Nanobody substitutions against a Weissella phage protein

The target is a phage protein from Weissella, or possibly one domain of it. The nanobody's site spans several strands, adjoining loops and part of a helix.

Target sequence: MKAIKKPIPVDVWQAVAEKQFNGKTFIVIDGADPDEVKKLVAEGYKSIGNQKDLHFEVETLEGTMRGEIDDYLVRGVQGELYVIKKYIFEQTYDVIG

Starting nanobody: QVQLVESGGGLVQAGGSLRLSCAASGRTRSIFTMGWFRQAPGKEREFVAVVLWIDGDTDYAHSVKGRFTISRDNAKNTVYLQMNSLKPEDTAVYYCAVELVSSKTGDFDYWGQGTQVTVSS

In silico complex, binder last:
Amino acid sequence: MKAIKKPIPVDVWQAVAEKQFNGKTFIVIDGADPDEVKKLVAEGYKSIGNQKDLHFEVETLEGTMRGEIDDYLVRGVQGELYVIKKYIFEQTYDVIG
Amino acid sequence: QVQLVESGGGLVQAGGSLRLSCAASGRTRSIFTMGWFRQAPGKEREFVAVVLWIDGDTDYAHSVKGRFTISRDNAKNTVYLQMNSLKPEDTAVYYCAVELVSSKTGDFDYWGQGTQVTVSS
Repeated sequence: MKAIKKPIPVDVWQAVAEKQFNGKTFIVIDGADPDEVKKLVAEGYKSIGNQKDLHFEVETLEGTMRGEIDDYLVRGVQGELYVIKKYIFEQTYDVIG
Repeated sequence: QVQLVESGGGLVQAGGSLRLSCAASGRTRSIFTMGWFRQAPGKEREFVAVVLWIDGDTDYAHSVKGRFTISRDNAKNTVYLQMNSLKPEDTAVYYCAVELVSSKTGDFDYWGQGTQVTVSS
């Protein structure tokens, strides 16, 4: 059996930059305002930082997903957060807005 | 393309207080920090205070710690500078500035027009 997923738009954010503030280092998700970031944190997003292992993570019911700079954070149709590698996103998604 | 509009400057006696405001508009989703700088006549522009937009963490110039408080209102895209115990040395044009997510750390890409603060002895 083969199937094609229904094309339902989802919210996405790209981790675009490493920033520093008060000795803290951040991966920054582009396009999210502070209220949206607070909501993402409540949903399981977190930035993990040190000079040798800067990344972000998303806590899911199935466990922790890891993302790197340039990867995408996605809020799925059920509100679940997950990570898509940059190269997979570029092969499988169209940006519509 | 972020536009910044400062307000709240004026003349005040030493020991007094002022509250500056800066409203951001345009592409405000890309803000990493907003802050205040000042420039007195004949001097270089100097850092005053900055707030991290996502969690409200702050940093201050040593010369204003304990006297000035920066805060933000995310819903209004507005940053405030509460200036207490003002001294004649605080006399300057105060500029609001924005560091974007895409900027290098410490680089402020957008600036307001400035608001004059004058502290008389």

All structures and outcomes here are in silico predictions, reflecting a model's assessment of the interface rather than measurement. Numbering is sequential along each chain and follows no antibody scheme.

In the starting complex, binder Phe32 and Thr33 in CDR1, with Val50 and Leu52 in CDR2, cover a hydrophobic patch formed by target Phe21, Phe26 and Val28. CDR2 also reaches target Asn22, Lys24 and the helix residues Pro34 and Val37, while CDR3 gathers around target Lys19. Each variant is built on and compared with the best design so far, called the template.

1. L100M changes a CDR3 leucine whose backbone hydrogen-bonds to target Lys19. Predicted affinity after this substitution is improved, and Met100 enters the template. The backbone bond persists, and binder Arg29 gains a salt bridge to target Asp33. A small shift in pose may be responsible, since the local contacts do not explain the gain.

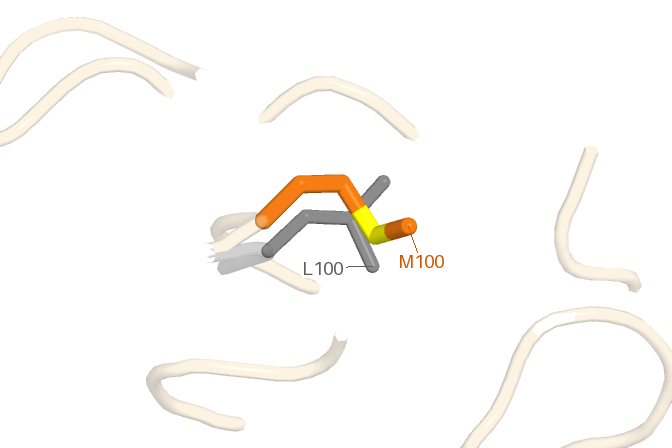
L100M, with the old side chain gray and the new one orange; target residues, blue in close-ups, are too distant to be drawn here. Each close-up shows one of several predicted models, with close polar atoms joined by dashes; only those that persist from model to model count as bonds in the text.

2. T58S alters a CDR2 threonine that bonds to target Asn22 through its backbone. In the model, it seems inconsequential for binding, and the template stays. Ser58 makes the same bond, which suggests that the threonine's methyl group contributes little.

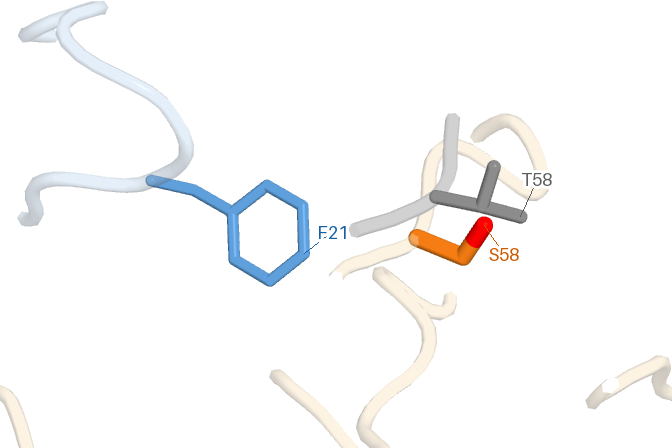
T58S beside target Phe21.

3. T105Y replaces a CDR3 threonine that rests against target Gln20 and hydrogen-bonds to its backbone. This is expected to leave affinity about where it was, so it is not adopted. Tyr105 finds no lasting partner, and binder Val101 loses touch with target Asp30. These contacts apparently add little overall.

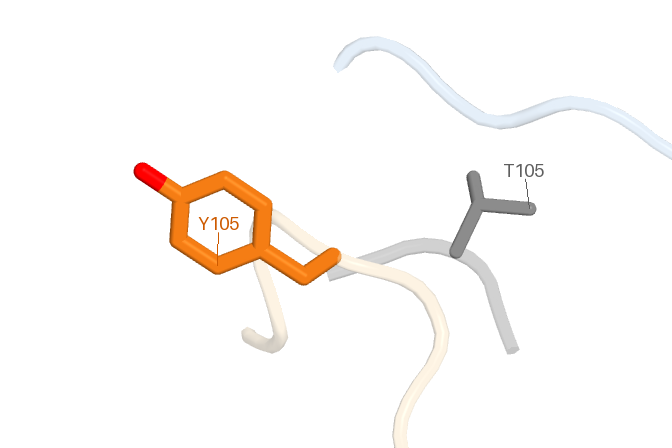
T105Y, with the old binder laid onto the new pose and no target residue near enough to draw.

4. F32T and L52Y change binder Phe32, which touches target Lys19, Phe26 and Val28, and binder Leu52, which touches target Phe21 and Phe26. This form is predicted to grip far less tightly and is dropped. The model cannot place it reliably. Threonine may remove nonpolar surface while tyrosine crowds the target's rings, but the pair does not separate those effects.

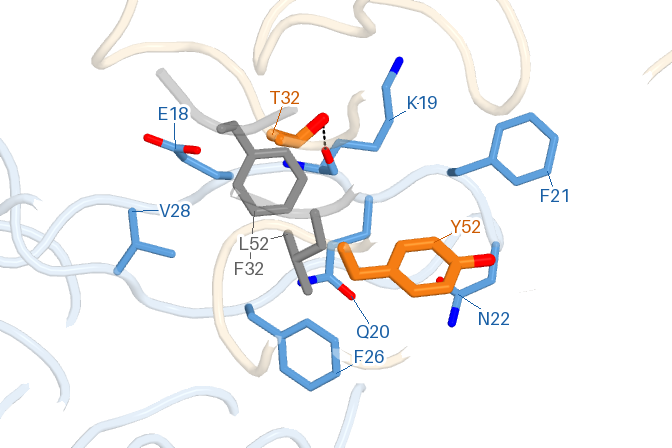
F32T and L52Y among target residues including Lys19, Phe21, Phe26 and Val28.

5. R29Y replaces a CDR1 arginine that lies against target Gly31 and Asp33, bonds to the Gly31 backbone through both main chain and side chain, and forms a salt bridge with Asp33. By prediction, the mutant should bind less avidly than the template, which is retained. Tyr29 touches the same residues without the polar bonds, and binder Phe32 gains contact with target Phe21. Packing alone seems a poor substitute at this acidic loop.

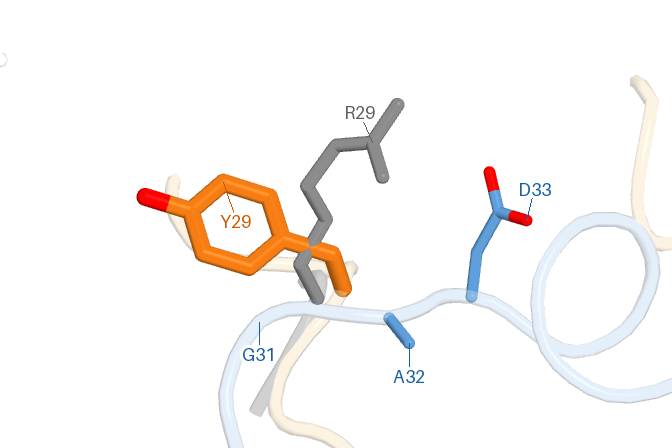
R29Y beside target Gly31, Ala32 and Asp33.

6. R29N and V101I change that same arginine and a CDR3 valine touching target Val16, Val28 and Asp30. Computed affinity is reduced, and neither is kept. Asn29 contacts target Gly31, Ala32 and Asp33 and still bonds to the Gly31 backbone, but the bond between main chains and the salt bridge are gone. Ile101 retains only target Val28, while binder Phe32 adds target Gln20 and Phe21. Poorer loop anchoring or extra bulk at 101 could be responsible.

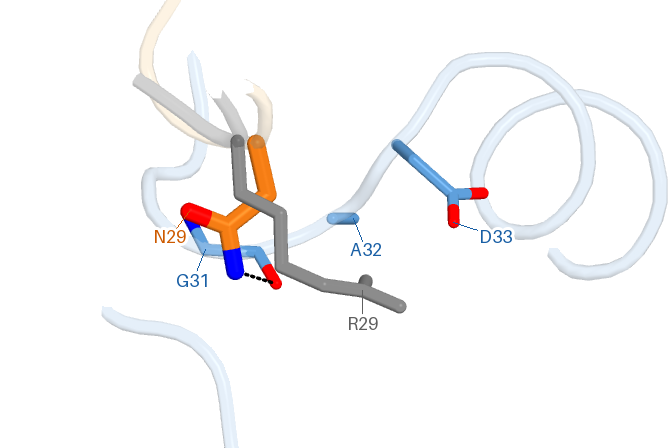
R29N with target Gly31, Ala32 and Asp33.

7. R29K and T105G change the arginine at target Gly31 and Asp33 and the threonine at target Gln20. The pair seems favorable to modelled binding, and both join the template. Lys29 keeps the packing and the main-chain bond to Gly31, though not the side-chain bond or salt bridge. Gly105 only grazes target Lys19. Lysine may preserve a useful charge and backbone geometry while glycine relaxes CDR3, but neither can be credited alone.

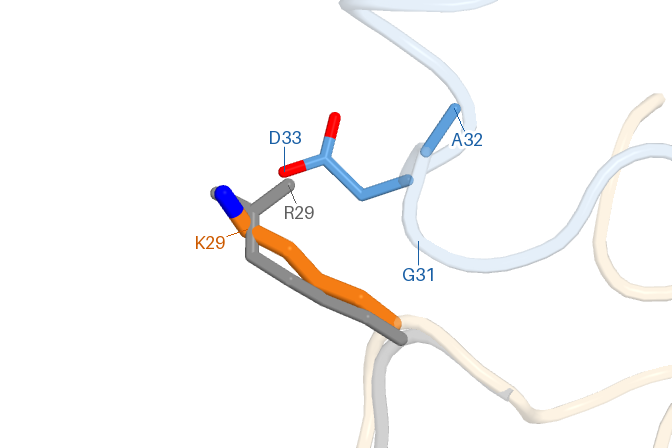
R29K next to target Gly31, Ala32 and Asp33.

8. L52A and I54V shorten two CDR2 residues, Leu52 on target Phe21 and Phe26, and Ile54 on target Val37. They are expected to lower affinity sharply and are discarded. Ala52 reaches only Phe21, and Val54 shifts to Phe26. Binder Phe32 adds target Gln20 and Phe21, while binder Lys29 leaves target Asp33. The smaller side chains probably underfill the hydrophobic interface.

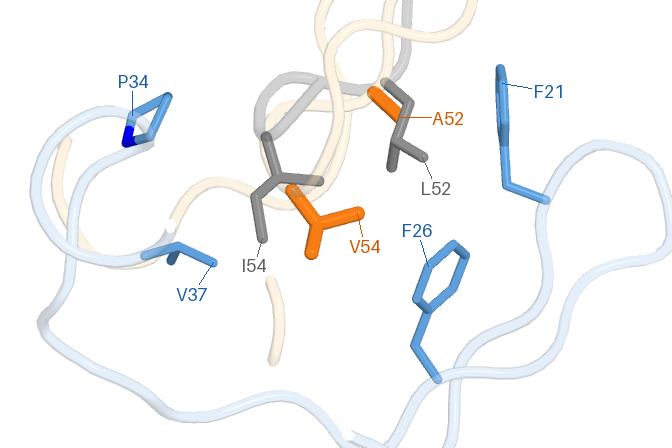
L52A and I54V with target Phe21, Phe26, Pro34 and Val37.

9. T33V and D57A change two binder residues lying against target Phe21, of which Asp57 also hydrogen-bonds to target Asn22. This form grips far less tightly in the model, so the template stands. Both new residues still touch Phe21, but the bond from 57 to Asn22 disappears, as does one from binder Ser103 to target Lys19. Losing the carboxylate is a plausible cause, although T33V may contribute.

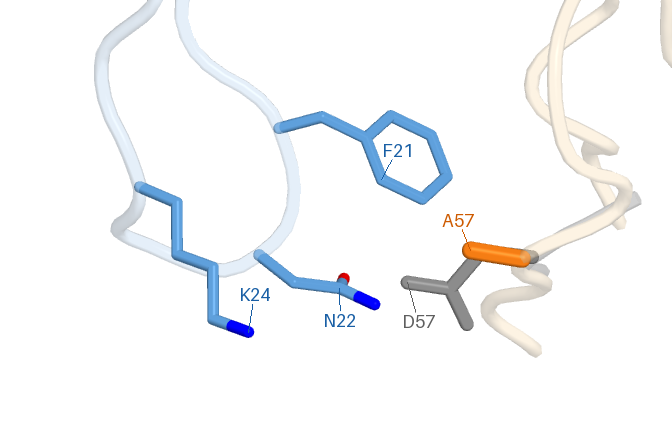
D57A with target Phe21, Asn22 and Lys24.

10. T33F and T58Y put aromatic rings at binder Thr33, which touches target Phe21, and Thr58, whose backbone bonds to target Asn22. The mutant is predicted to bind less avidly than the template and is set aside. Both contacts survive, binder Asp59 now meets target Phe21, and binder Ser103 loses a hydrogen bond to target Lys19. Added bulk may disturb the fit, though the contacts give no clear explanation.

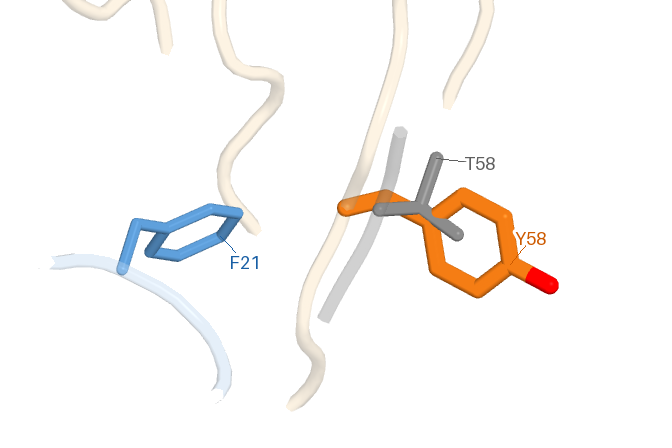
T58Y near target Phe21.

11. L52F and T58F replace the leucine on target Phe21 and Phe26 and the threonine backbone-bonded to target Asn22. Predicted affinity is greatly reduced, and the template is unchanged. No dependable pose emerges. A rigid ring at 52 may not fit where leucine does, although an effect of binder Phe58 cannot be excluded.

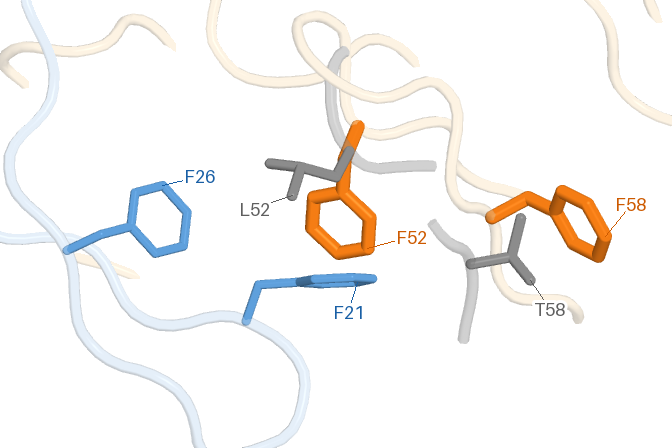
L52F and T58F with target Phe21 and Phe26.

12. L52N and T58A alter the same binder positions, which contact the target's phenylalanine pair and Asn22 respectively. They seem unfavorable to computed binding and are not kept. Ala58 preserves the backbone bond, but Asn52 touches only target Phe21. Binder Ile54 and Asp55 now meet target Phe26, and binder Lys29 loses target Asp33. A polar amide probably covers the rings less well than leucine.

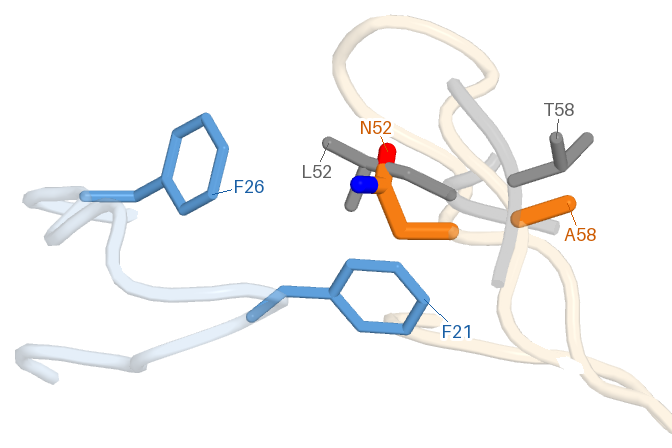
L52N and T58A with target Phe21 and Phe26.

13. L52Y alone replaces the leucine lying against target Phe21 and Phe26. It is expected to lower affinity greatly and is rejected. The model finds no trustworthy placement for the binder. This substitution is therefore enough for a loss like that in variant 4, probably because the space suits a compact aliphatic group better than a large ring.

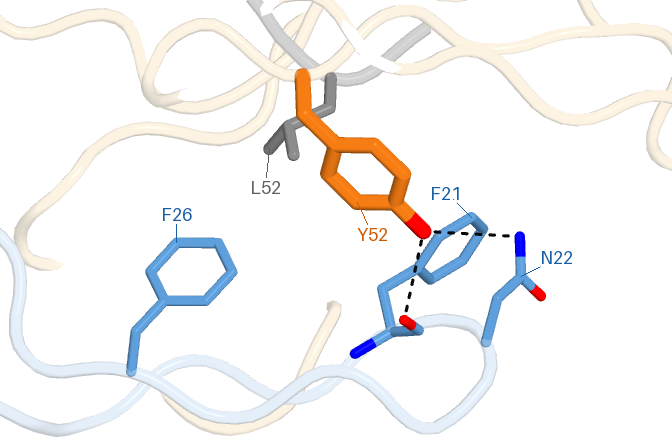
L52Y with target Phe21, Asn22 and Phe26.

14. S103E changes a CDR3 serine that bonds to target Lys19 through both backbone and side chain. This form is predicted to grip about as tightly, so the template stays. Glu103 makes no persistent contact, while binder Ile54 adds target Pro34. The serine's bonds appear dispensable or readily offset, and an extra acid does not automatically pair with the lysine.

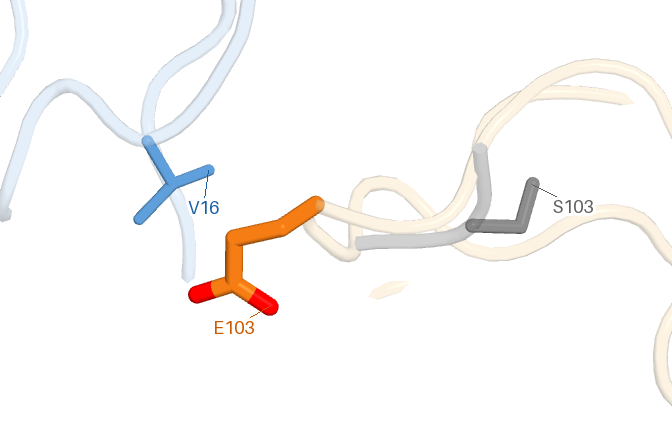
S103E and target Val16, with the old binder laid onto the new pose.

15. V101A and S103N change binder Val101, which in this template touches target Val16 and Asp30, and the serine bonded to target Lys19. The model says this mutant should bind more avidly, and it becomes the template. Ala101 keeps the Asp30 contact, Asn103 keeps only the backbone bond to Lys19, and binder Ser102 takes over at Val16. A smaller residue at 101 may let CDR3 settle better, but neither substitution is tested alone.

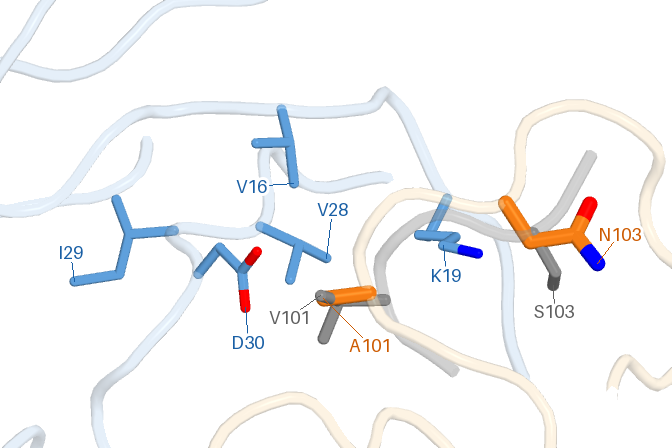
V101A and S103N with target Val16, Lys19, Val28, Ile29 and Asp30.

16. A101Y and N103S replace the alanine on target Asp30 and restore serine at the position backbone-bonded to target Lys19. Modelled affinity falls steeply, and neither is carried forward. The binding pose becomes uncertain. Since earlier templates accommodate Ser103, crowding by Tyr101 is the likelier cause.

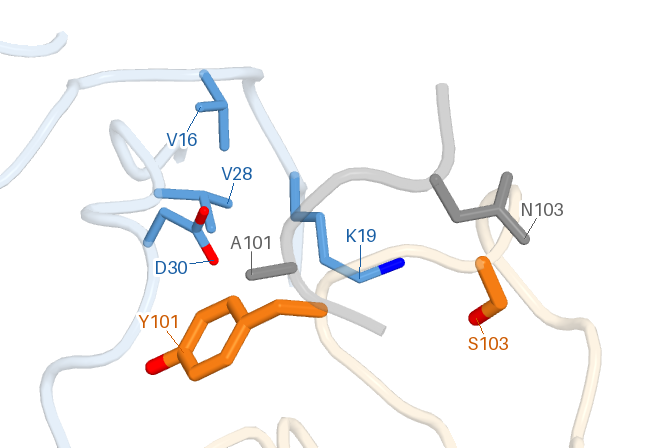
A101Y and N103S with target Val16, Lys19, Val28 and Asp30.

17. S30R and L52D change binder Ser30, which hydrogen-bonds from CDR1 to target Asp30, and the leucine on target Phe21 and Phe26. The pair seems strongly unfavorable to predicted binding and is dropped. There is no reliable pose to inspect. Burying a carboxylate against aromatic rings is probably costly, though Arg30 may also interfere.

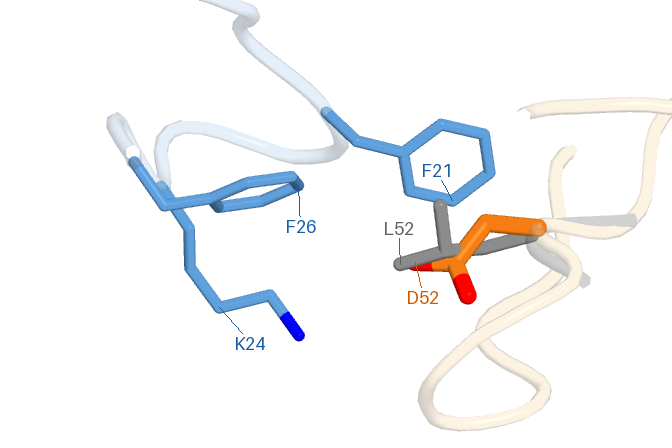
L52D with target Phe21, Lys24 and Phe26, the variant laid onto the earlier design's pose.

18. D57T and T58R alter neighbors in CDR2. Asp57 here touches target Phe21, hydrogen-bonds to Asn22 and forms a salt bridge with Lys24, while the Thr58 backbone bonds to target Asn22. The substitutions are expected to lower affinity severely, so the template remains. The model cannot settle on a complex. Removing an acid and adding a base near target Lys24 may turn attraction into repulsion.

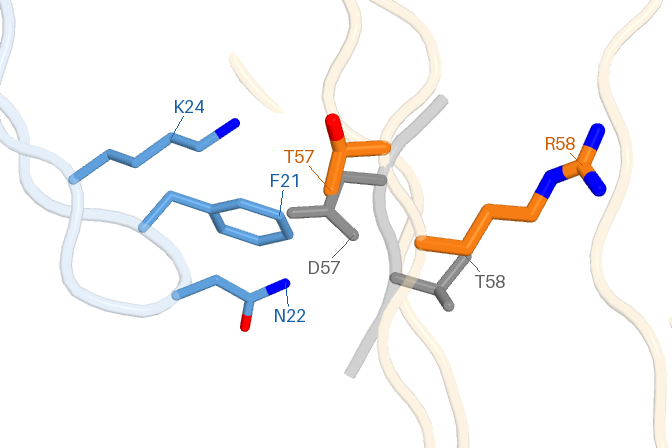
D57T and T58R with target Phe21, Asn22 and Lys24.

19. I54V and D57V replace the isoleucine on target Pro34 and Val37 and the aspartate at target Phe21, Asn22 and Lys24. This form is computed to grip less tightly and is not adopted. Val54 retains only Val37, Val57 retains only Phe21, and binder Asp55 also loses its salt bridge to target Lys24. Disruption of this polar network probably matters, perhaps along with thinner packing on the helix.

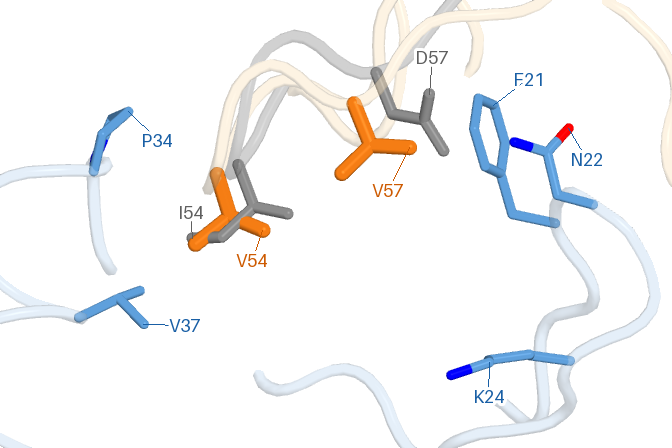
D57V and I54V with target Phe21, Asn22, Lys24, Pro34 and Val37.

The best design overall is variant 15, which carries R29K, L100M, V101A, S103N and T105G. Its predicted binding is far better than that of the starting nanobody, with moderate confidence in the modelled interface.

Final nanobody: QVQLVESGGGLVQAGGSLRLSCAASGRTKSIFTMGWFRQAPGKEREFVAVVLWIDGDTDYAHSVKGRFTISRDNAKNTVYLQMNSLKPEDTAVYYCAVEMASNKGGDFDYWGQGTQVTVSS

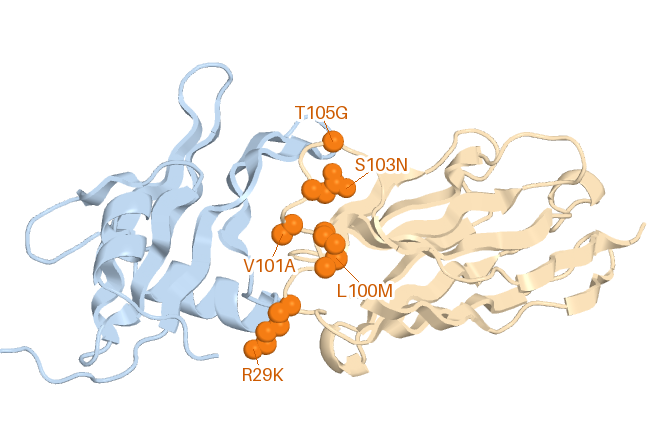
The final complex, with the target pale blue, the binder pale orange and side chains that differ from the start shown as orange spheres.

The predictions favor a closely fitted hydrophobic cover over target Phe21, Phe26 and Val28, supplied by binder Phe32, Thr33, Val50 and Leu52. Leucine at 52 is the clearest preference: variants with a smaller, polar, charged or aromatic residue there all fare worse, although only tyrosine is tested alone. Binder Trp53, Ile54 and framework Asn74 extend the contact onto the target helix.

Beside that patch, they favor the acidic binder residues Asp55 and Asp57 facing target Lys24, with Asp57 also bonding to target Asn22. Every variant lacking Asp57 loses predicted affinity, always alongside another substitution. At binder position 29, lysine or arginine, each keeping the main-chain bond to target Gly31, appears preferable to tyrosine or asparagine.

In CDR3, the favored arrangement holds target Lys19 with a salt bridge from binder Glu99, which is never varied, and backbone bonds from Met100 and Asn103. Methionine is preferred to leucine at 100, and a small residue seems to suit 101. Positions 103 and 105 look more tolerant, and 58 accepts serine. The predictions argue against rings at binder positions 52 and 101, shortening 52 and 54 together, and giving up the negative charge that faces target Lys24.